# Mutating an antibody Fv against an ArsR family transcriptional regulator

The target, an ArsR family transcriptional regulator from Gammaproteobacteria: MMSPTEFFKTLSDATRLRCLFLLSQCKSLCVCDFMEILDAPQSRISRHFKYLRDAGLVTDERKDQWVHYRINPELAPQWRDMLKQNMNHIRGQQPFVDDLARLKVYLERGCC

The starting antibody Fv: VH: QITLKESGPTLVKPTQTLTLTCTVSGFSVSNKAVHWIRQPPGKALEWLGVIRGDGVTIYNAAFMSRLTITKDNSKNQVVLTMNNMDPVDTATYYCARLTLATPLRMYWGQGTLVTVSS VL: DIQMTQSPSSLSASVGDRVTITCKASQDIGKLLAWYQQKPGKAPKLLIYDATKLQTGVPDRFSGSGYGTDFTFTISSLQPEDIATYFCQQYFRLPLTFGQGTKLEIK

Structure prediction before any mutation:
Amino acid sequence: MMSPTEFFKTLSDATRLRCLFLLSQCKSLCVCDFMEILDAPQSRISRHFKYLRDAGLVTDERKDQWVHYRINPELAPQWRDMLKQNMNHIRGQQPFVDDLARLKVYLERGCC
Amino acid sequence: QITLKESGPTLVKPTQTLTLTCTVSGFSVSNKAVHWIRQPPGKALEWLGVIRGDGVTIYNAAFMSRLTITKDNSKNQVVLTMNNMDPVDTATYYCARLTLATPLRMYWGQGTLVTVSS
Amino acid sequence: DIQMTQSPSSLSASVGDRVTITCKASQDIGKLLAWYQQKPGKAPKLLIYDATKLQTGVPDRFSGSGYGTDFTFTISSLQPEDIATYFCQQYFRLPLTFGQGTKLEIK
């Protein structure tokens, strides 16, 4: 079970917060979406997602040769609600405005 | 720093298959998306499709029945294949990189004119 | 699909004139619009990105404004080398779509 301290500590990193924000907009995303939007190598993205996964916020799935990430479907409702509220509060601020716009460039219909 | 260059035939006969290669430097196609866009003479640009770093392709519905985009990660190349060419497909073909990092920008190849005639 | 409607389709102006071209998107695209210059036989050259931001190396007589659906491109003082076709492009979502262009001529 995730503690309040772990939850807020996980959100305190700029890159992890951007990753969580992007995931909150879709059911799942490929690691390459994060590489495109954050302009970061796969190793750096994977390191941030290891932290998010260890904290219980995300899960991953390998599809073919690529990793896909999603918000943990088993996340307790209280944490899911807090995450949703946090993402709603920040979506009007940079860099999240730009991140959302970048995400939408490659989204197929129905993602979100 | 980012460069893209199109290569392939400049003349194709009707019904033949066009194959164009985009050679990329400044980023890896194994990780990043590359777009194909064409411009018929005197007309607006038309987006054809994109291949993402994960190999997923998205095509313009108007072309998807005869369009295939593939890539060779080891050569850092993206390949456009378009079947059943017709004179209306005469155009300058471009490959392009849309960077999603801030600032968002589009980088174009020099383009290659492909003429479809008997 | 997002339609980009550009006007005028052609424009004739004198050296030193202020030139204005408009682009209207069929739906809200935020600031995700670029303006290009294209000369015959050449690839498009990026002038303005994110609706208002000048690309490096582009003279400051070129400018862009707008947000959402209505966008404006301006040349503050037309120069002889500005003879070209100008067009907008949205990059809000796929398919990428382009204005039909404005052919700019010198009187």
């Amino acid at each position: 079970m995730m503690s309040p301290t772990e939850f807020f500590k996980t959100l305190s990193d700029a890159t992890r917060l951007r990753c969580l924000f992007l995931l909150s907009q879709c059911k799942s995303l490929c690691v390459c979406d994060f590489m495109e939007i954050l302009d970061a190598p796969q190793s750096r993205i994977s390191r941030h997602f290891k932290y998010l996964r260890d904290a219980g916020l995300v899960t991953d799935e390998r599809k073919d040769q690529w990793v896909h990430y999603r918000i943990n479907p088993e996340l307790a409702p209280q944490w899911r609600d807090m995450l949703k509220q946090n993402m709603n509060h920040i979506r009007g601020q940079q860099p999240f405005v730009d991140d959302l716009a970048r995400l939408k460039v490659y989204l197929e219909r129905g993602c979100c | 720093q980012i460069t893209l260059k199109e290569s392939g035939p400049t003349l194709v006969k009707p019904t033949q298959t066009l194959t164009l290669t985009c050679t990329v430097s400044g980023f890896s196609v194994s990780n990043k998306a590359v777009h194909w866009i064409r411009q018929p003479p005197g007309k607006a640009l038309e987006w054809l499709g994109v291949i993402r770093g994960d190999g997923v392709t998205i095509y313009n519905a108007a072309f998807m029945s005869r369009l295939t985009i593939t890539k060779d990660n080891s050569k850092n190349q993206v390949v456009l294949t378009m079947n059943n060419m017709d004179p209306v497909d005469t155009a300058t073909y471009y490959c392009a990189r849309l960077t999603l990092a801030t600032p968002l920008r589009m980088y174009w190849g020099q383009g290659t004119l492909v003429t479809v005639s008997s | 699909d997002i339609q980009m409607t550009q006007s005028p389709s052609s424009l004739s102006a004198s050296v030193g004139d202020r030139v204005t071209i408009t682009c209207k998107a069929s739906q809200d695209i935020g600031k995700l619009l670029a303006w290009y210059q294209q000369k015959p036989g050449k690839a498009p050259k990026l002038l303005i990105y994110d609706a208002t931001k000048l690309q490096t190396g582009v003279p400051d007589r070129f400018s862009g404004s707008g947000y959402g659906t209505d966008f404006t491109f301006t040349i503050s003082s037309l120069q002889p080398e500005d003879i070209a076709t100008y067009f907008c492009q949205q990059y809000f979502r796929l398919p990428l779509t382009f204005g039909q262009g404005t052919k700019l001529e010198i009187k």

The site was mostly helical. One part held acidic D33, E36 and D39 along with C30, C32, M35 and W66. The other included charged D98, R102 and K104 and largely hydrophobic A101, V105 and Y106.

Antibody residues are marked VH or VL, and unmarked residues belong to the target. Numbering is sequential along each chain. All structures and binding effects were computed rather than measured, and may be mistaken.

## Round 1: VH L98S and VH L104F

Both mutations fell in CDR-H3, where VH L98 grazed E36, V105 and Y106, and VH L104 rested against R102. Taken together, they were predicted to disfavor binding and were dropped.

The variant could not be placed reliably on the target. Serine may have removed hydrophobic support from the loop, or phenylalanine may have crowded it.

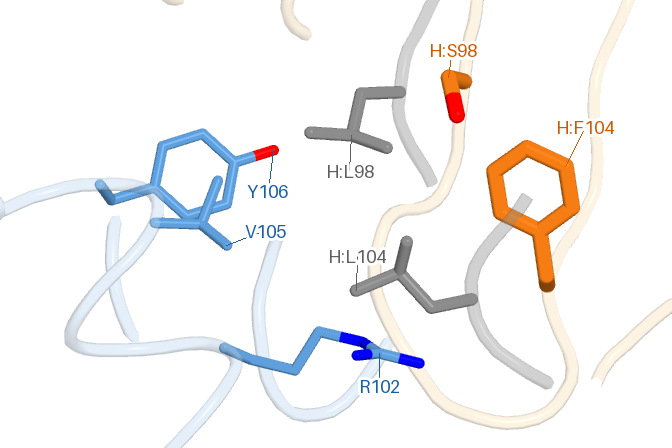
VH L98S and VH L104F near R102, V105 and Y106, with old side chains gray, new ones orange and target residues blue. These views use one predicted model apiece and draw its polar contacts as dashes; the text follows the consensus of the predictions, so the two can differ.

## Round 2: VH K32R and VL R93S

VH K32 in CDR-H1 formed a salt bridge with D39, while VL R93 in CDR-L3 brushed K104 and V105. Carrying both mutations, the modelled complex appeared less stable than the starting one, which was retained.

No dependable binding geometry emerged, and this round alone could not assign the loss to either mutation.

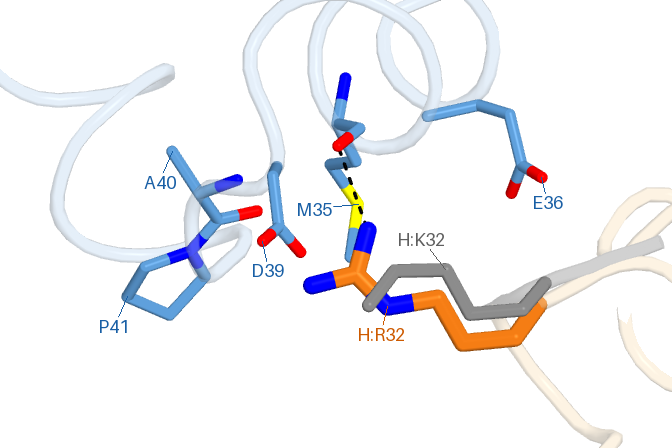
VH K32R near target M35, E36 and D39.

## Round 3: VH K32V and VL D50Y

VH K32 paired with D39, and VL D50 in CDR-L2 paired with R102. The double variant was predicted to bind far less tightly than the starting design and was discarded.

Its placement was uncertain. Neither valine nor tyrosine carries a charge, so the loss of both salt bridges was a plausible cause.

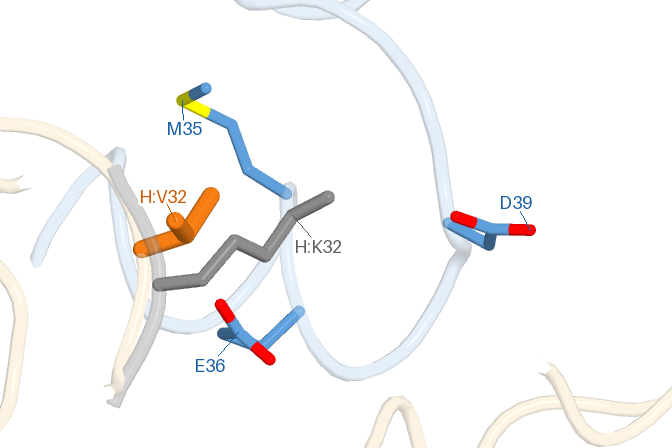
VH K32V beside target M35, E36 and D39.

## Round 4: VH K32R

VH K32, the partner of D39, now became arginine with no accompanying mutation. The predicted effect on binding was an improvement, and this became the best design so far.

VH R32 lay against M35, perhaps helped by its longer reach and flat guanidinium group. Elsewhere, VH I58 met Y106, and VL R93 approached the similarly charged K104. The comparison also implicated VL R93S in the loss in round 2.

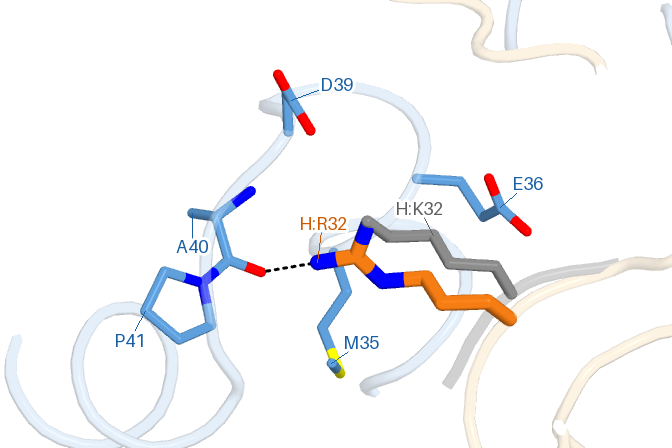
VH K32R with target M35, D39 and A40.

## Round 5: VH A33K and VH L100Y

VH A33 in CDR-H1 touched Y106 and made a backbone hydrogen bond to E36. VH L100 in CDR-H3 made one to R102 and packed against R102, V105 and Y106. As a pair, the mutations were computed to disfavor binding and were not kept.

Both backbone bonds survived. VH K33 added a bond to the Y106 backbone, and VH Y100 touched E36, V105 and Y106. However, VH I58 left Y106, and VL L94 traded V105 for E108, suggesting that the added bulk disturbed neighboring packing.

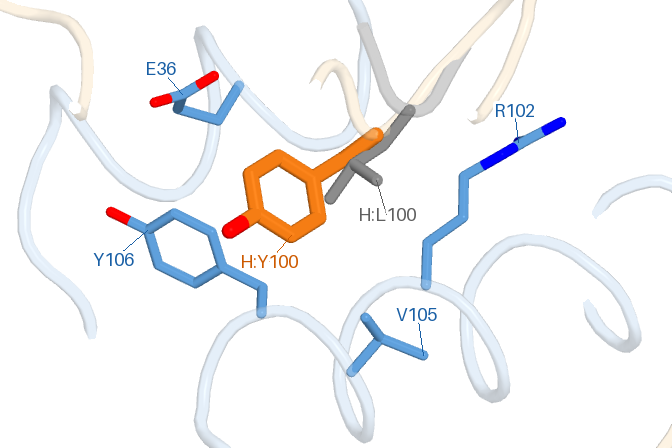
VH L100Y among target E36, R102, V105 and Y106.

## Round 6: VH I58T and VH M106F

VH I58 in CDR-H2 leaned on Y106, whereas VH M106 in CDR-H3 had no lasting target contact. With these mutations, the modelled complex appeared less stable than that of the best design so far, so both were dropped.

The antibody shifted, and VH T58 only skimmed E108. VL F92 reached A101, but VH A33 lost its bond to E36, and VH D54 left C30 and W66. VH F106 still made no steady contact, so any effect it had was probably indirect.

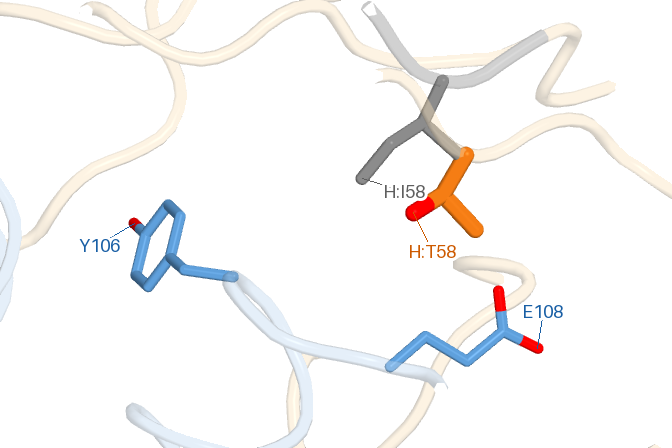
VH I58T near target Y106 and E108.

## Round 7: VH I58W and VL R93S

VH I58 touched Y106, and VL R93 lay against K104 despite their like charges. This variant was expected to bind much less tightly than the best design so far and was set aside.

No reliable arrangement was found. Serine at VL 93 was already suspect, and the bulky tryptophan may have added to the cost.

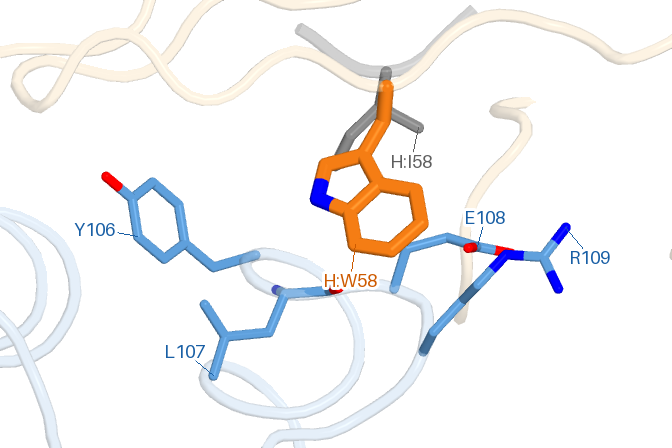
VH I58W with target Y106, L107, E108 and R109.

## Round 8: VH N31I

VH N31 in CDR-H1 sat against M35 and W66. Taken on its own, VH N31I was predicted to disfavor binding strongly, and asparagine stayed.

The new contacts could not be established. Although isoleucine might seem suited to hydrophobic neighbors, its branching close to the backbone may have distorted the loop.

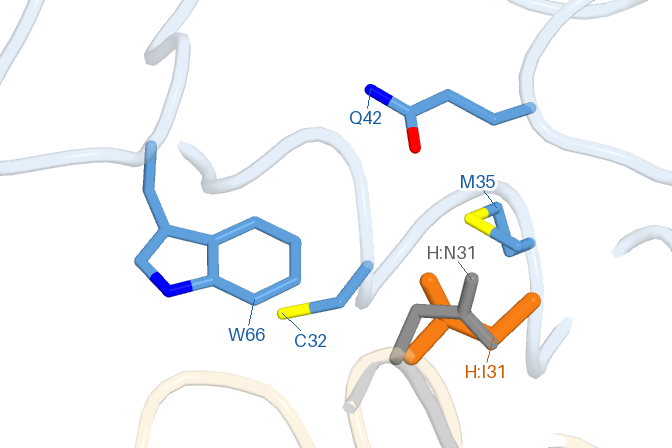
VH N31I, overlaid on the earlier design's pose, near target C32, M35, Q42 and W66.

## Round 9: VH R97Y

VH R97 in CDR-H3 formed a salt bridge with E36. The computed effect of tyrosine on binding was a large reduction, so arginine was retained.

The variant had no trustworthy position on the target. Tyrosine probably left E36 without a countercharge.

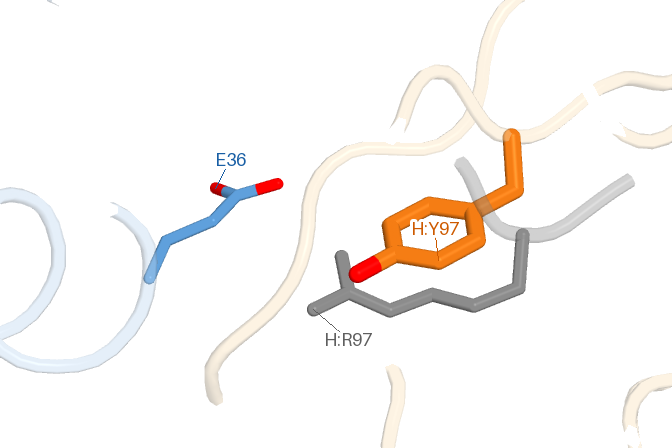
VH R97Y beside target E36.

## Round 10: VH V50T and VH L100Y

VH V50 in CDR-H2 touched Y106, while VH L100 covered R102, V105 and Y106. Carrying both mutations, the complex was predicted to be far less stable, and neither went forward.

The binding geometry was unresolved. Threonine added polarity and tyrosine added bulk where aliphatic side chains had met Y106, and either could have hurt. VH L100Y had now appeared in two unfavorable pairs, but never alone.

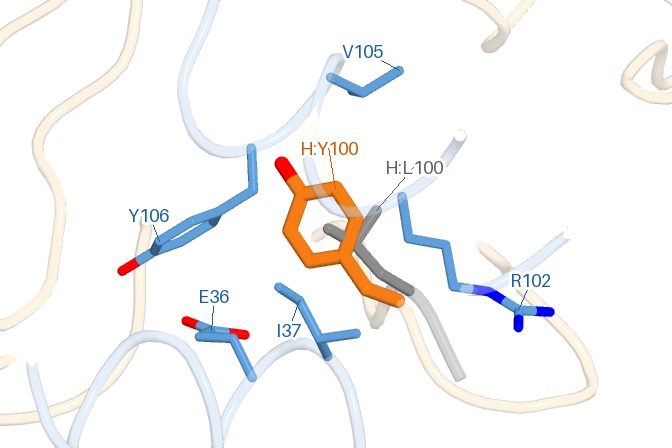
VH L100Y near target E36, I37, R102, V105 and Y106.

## Round 11: VL K31L

VL K31 in CDR-L1 made a salt bridge with D98. The leucine variant was predicted to bind far less tightly than the best design so far and was discarded.

It could not be positioned with confidence. Leucine offered hydrocarbon surface but no charge, which suggested that the ion pair mattered.

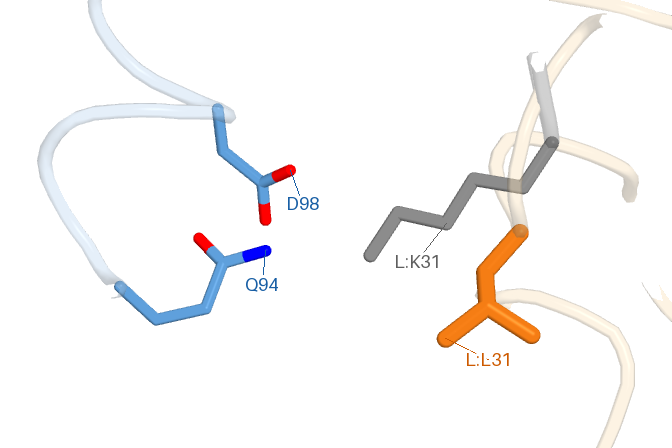
VL K31L near target Q94 and D98.

## Round 12: VL K31R

The same lysine, paired with D98, was next replaced by arginine. Judged against the best design so far, the predicted effect on binding was a reduction, and lysine remained.

The salt bridge persisted. VH R32 and VH R52 gained hydrogen bonds to the backbones of M35 and Y106, respectively, and VL F92 met A101, but VL L94 left Y106. These contacts did not clearly explain the loss, though charge alone seemed insufficient here.

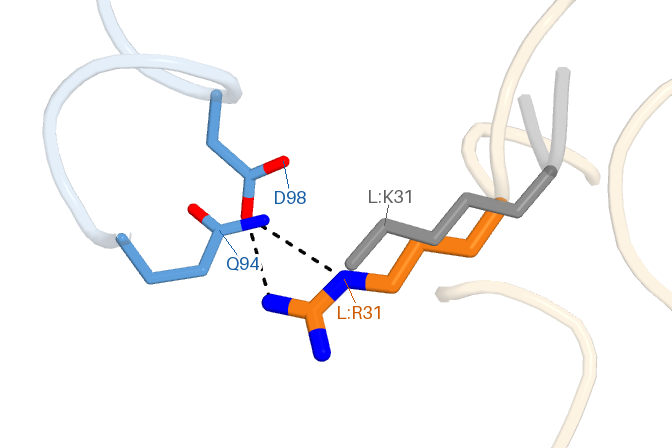
VL K31R beside target Q94 and D98.

## Round 13: VH D54Y and VL L32Y

VH D54 in CDR-H2 lay against C30, C32 and W66, while VL L32 in CDR-L1 just reached A101 and R102. Together, the tyrosines were predicted to favor binding, and both were carried forward.

VH Y54 covered the same patch, which probably suited an aromatic ring better than a carboxylate. VL Y32 hydrogen-bonded to D98 and packed against A101, although VH I58 lost touch with Y106. Neither mutation could be credited separately.

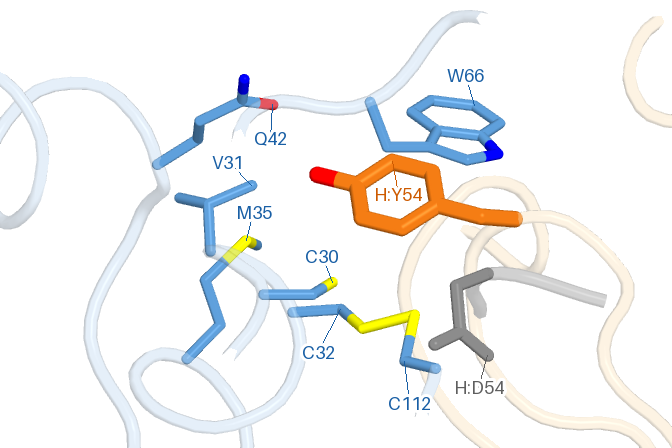
VH D54Y with target C30, C32, M35 and W66.

## Round 14: VH Y54M and VL R93Y

VH Y54 covered C30, C32 and W66, and VL R93 still adjoined positively charged K104. With both replaced, the modelled complex appeared about as stable as that of the best design so far, which stayed unchanged.

VH M54 kept the same partners, and VL Y93 touched K104 without the charge repulsion. Both positions seemed to tolerate another sizeable side chain, although opposing effects could have cancelled.

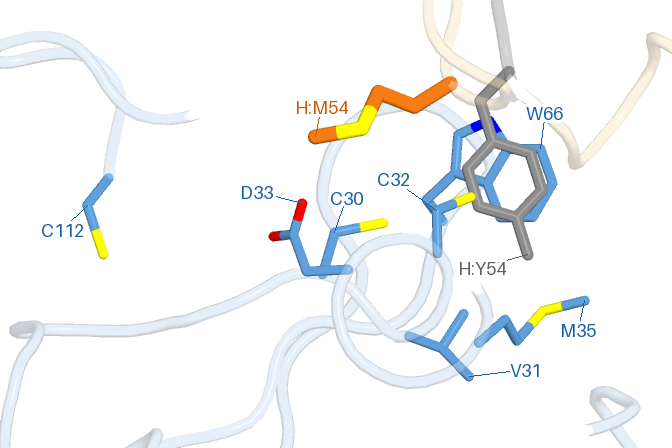
VH Y54M near target C30, C32 and W66.

## Round 15: VH T102D

VH T102 in CDR-H3 hydrogen-bonded to target R102. The aspartate variant was predicted to bind about as tightly as the best design so far and was not adopted.

VH D102 made only marginal contact with R102. The opposite charges formed no salt bridge, and the original hydrogen bond appeared dispensable.

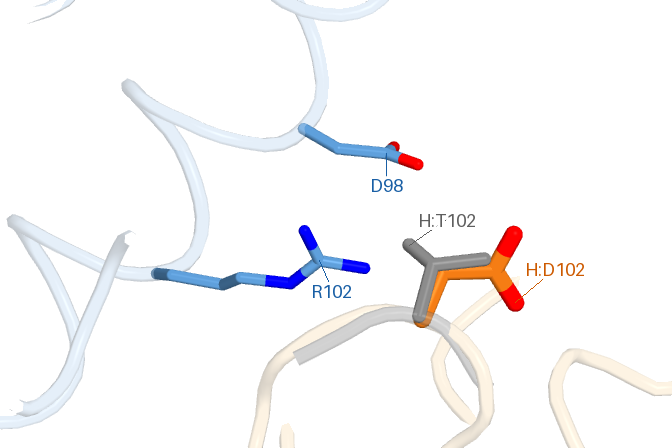
VH T102D beside target D98 and R102.

## Round 16: VH R32K

By this stage, VH R32 formed a salt bridge with D39 and a hydrogen bond to the A40 backbone. The computed effect of restoring lysine was a reduction in binding, so the reversal was dropped.

VH K32 kept the salt bridge but lacked the bond to A40. As in round 4, arginine's advantage seemed to come from contacts beyond the ion pair.

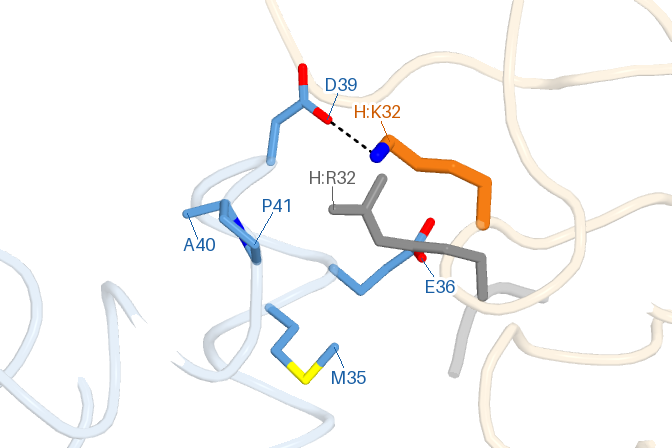
VH R32K with target M35, D39 and A40.

## Round 17: VH R32Y and VH T99K

VH R32 engaged D39 and A40, whereas VH T99 in CDR-H3 had no consistent target contact. Taken together, the mutations were predicted to favor binding, and both joined the best design so far.

VH Y32 packed against M35 and E36, while VH K99 took over the salt bridge to D39. Dividing packing and charge pairing between two loops may have produced the gain, but neither mutation was tried alone.

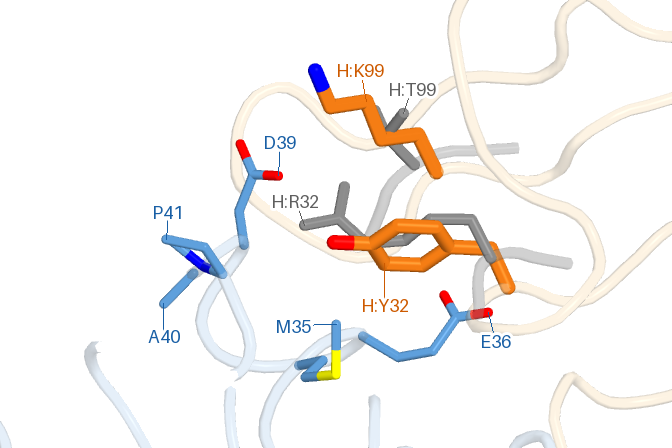
VH R32Y and VH T99K near target M35, E36, D39 and A40.

## Round 18: VL L94N

VL L94 in CDR-L3 rested on V105 and Y106. Carrying asparagine, the modelled complex appeared less stable than that of the best design so far, and leucine was kept.

VL N94 hydrogen-bonded to the V105 backbone, and VH R52 to that of Y106. VH I58 reached L107 and E108, while VH A101 left D39. The new contacts apparently did not make up for leucine's hydrophobic packing.

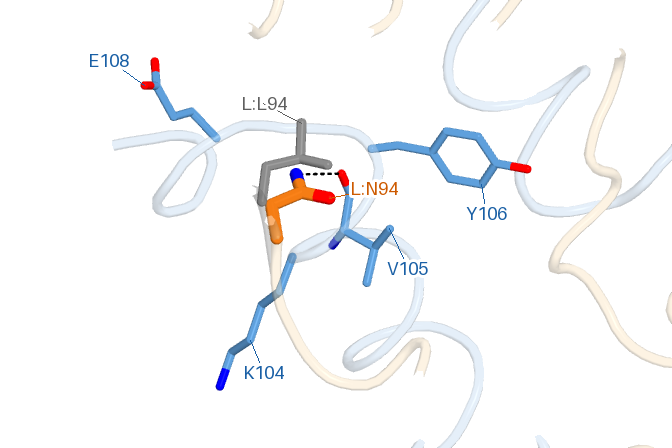
VL L94N among target K104, V105, Y106 and E108.

## The design with VH K32Y, VH D54Y, VH T99K and VL L32Y

The best design overall came from round 17: VH: QITLKESGPTLVKPTQTLTLTCTVSGFSVSNYAVHWIRQPPGKALEWLGVIRGYGVTIYNAAFMSRLTITKDNSKNQVVLTMNNMDPVDTATYYCARLKLATPLRMYWGQGTLVTVSS VL: DIQMTQSPSSLSASVGDRVTITCKASQDIGKYLAWYQQKPGKAPKLLIYDATKLQTGVPDRFSGSGYGTDFTFTISSLQPEDIATYFCQQYFRLPLTFGQGTKLEIK

It was predicted to bind far better than the starting Fv, although confidence in its modelled interface was only moderate.

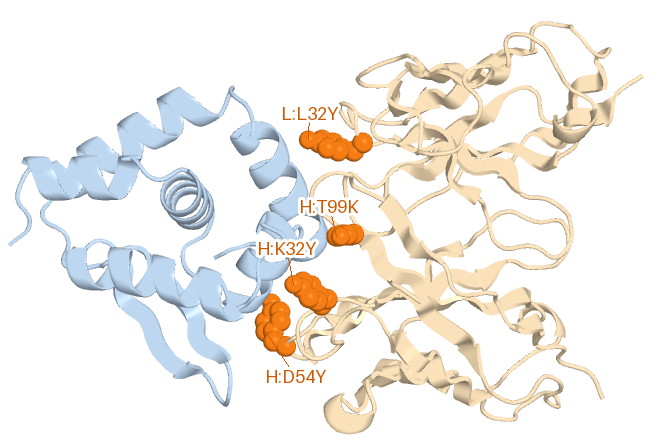
The whole final complex, with the target pale blue, the binder pale orange and side chains that differ from the start as orange spheres.

## What this target wants from a binder

The predictions favored positive partners for the target's acids: VH R52 for D33, VH R97 for E36, VH K99 for D39 and VL K31 for D98. At VL 31, lysine was preferred even to arginine.

They also favored tyrosines at VH 32 against M35 and E36, at VL 32 against D98 and A101, and at VH 54 against C30, C32 and W66, where methionine appeared acceptable too. All these preferences came from paired mutations.

Target Y106 was a center of packing, surrounded by VH A33, VH H35, VH V50, VH L100 and VL L94. The predictions favored keeping these small or aliphatic side chains, while the hydrogen-bonding histidine was never varied.

The changes to avoid, by the same predictions, were extra bulk or polarity around Y106, isoleucine at VH 31, serine at VL 93, and the removal of a salt bridge without another residue to take it over.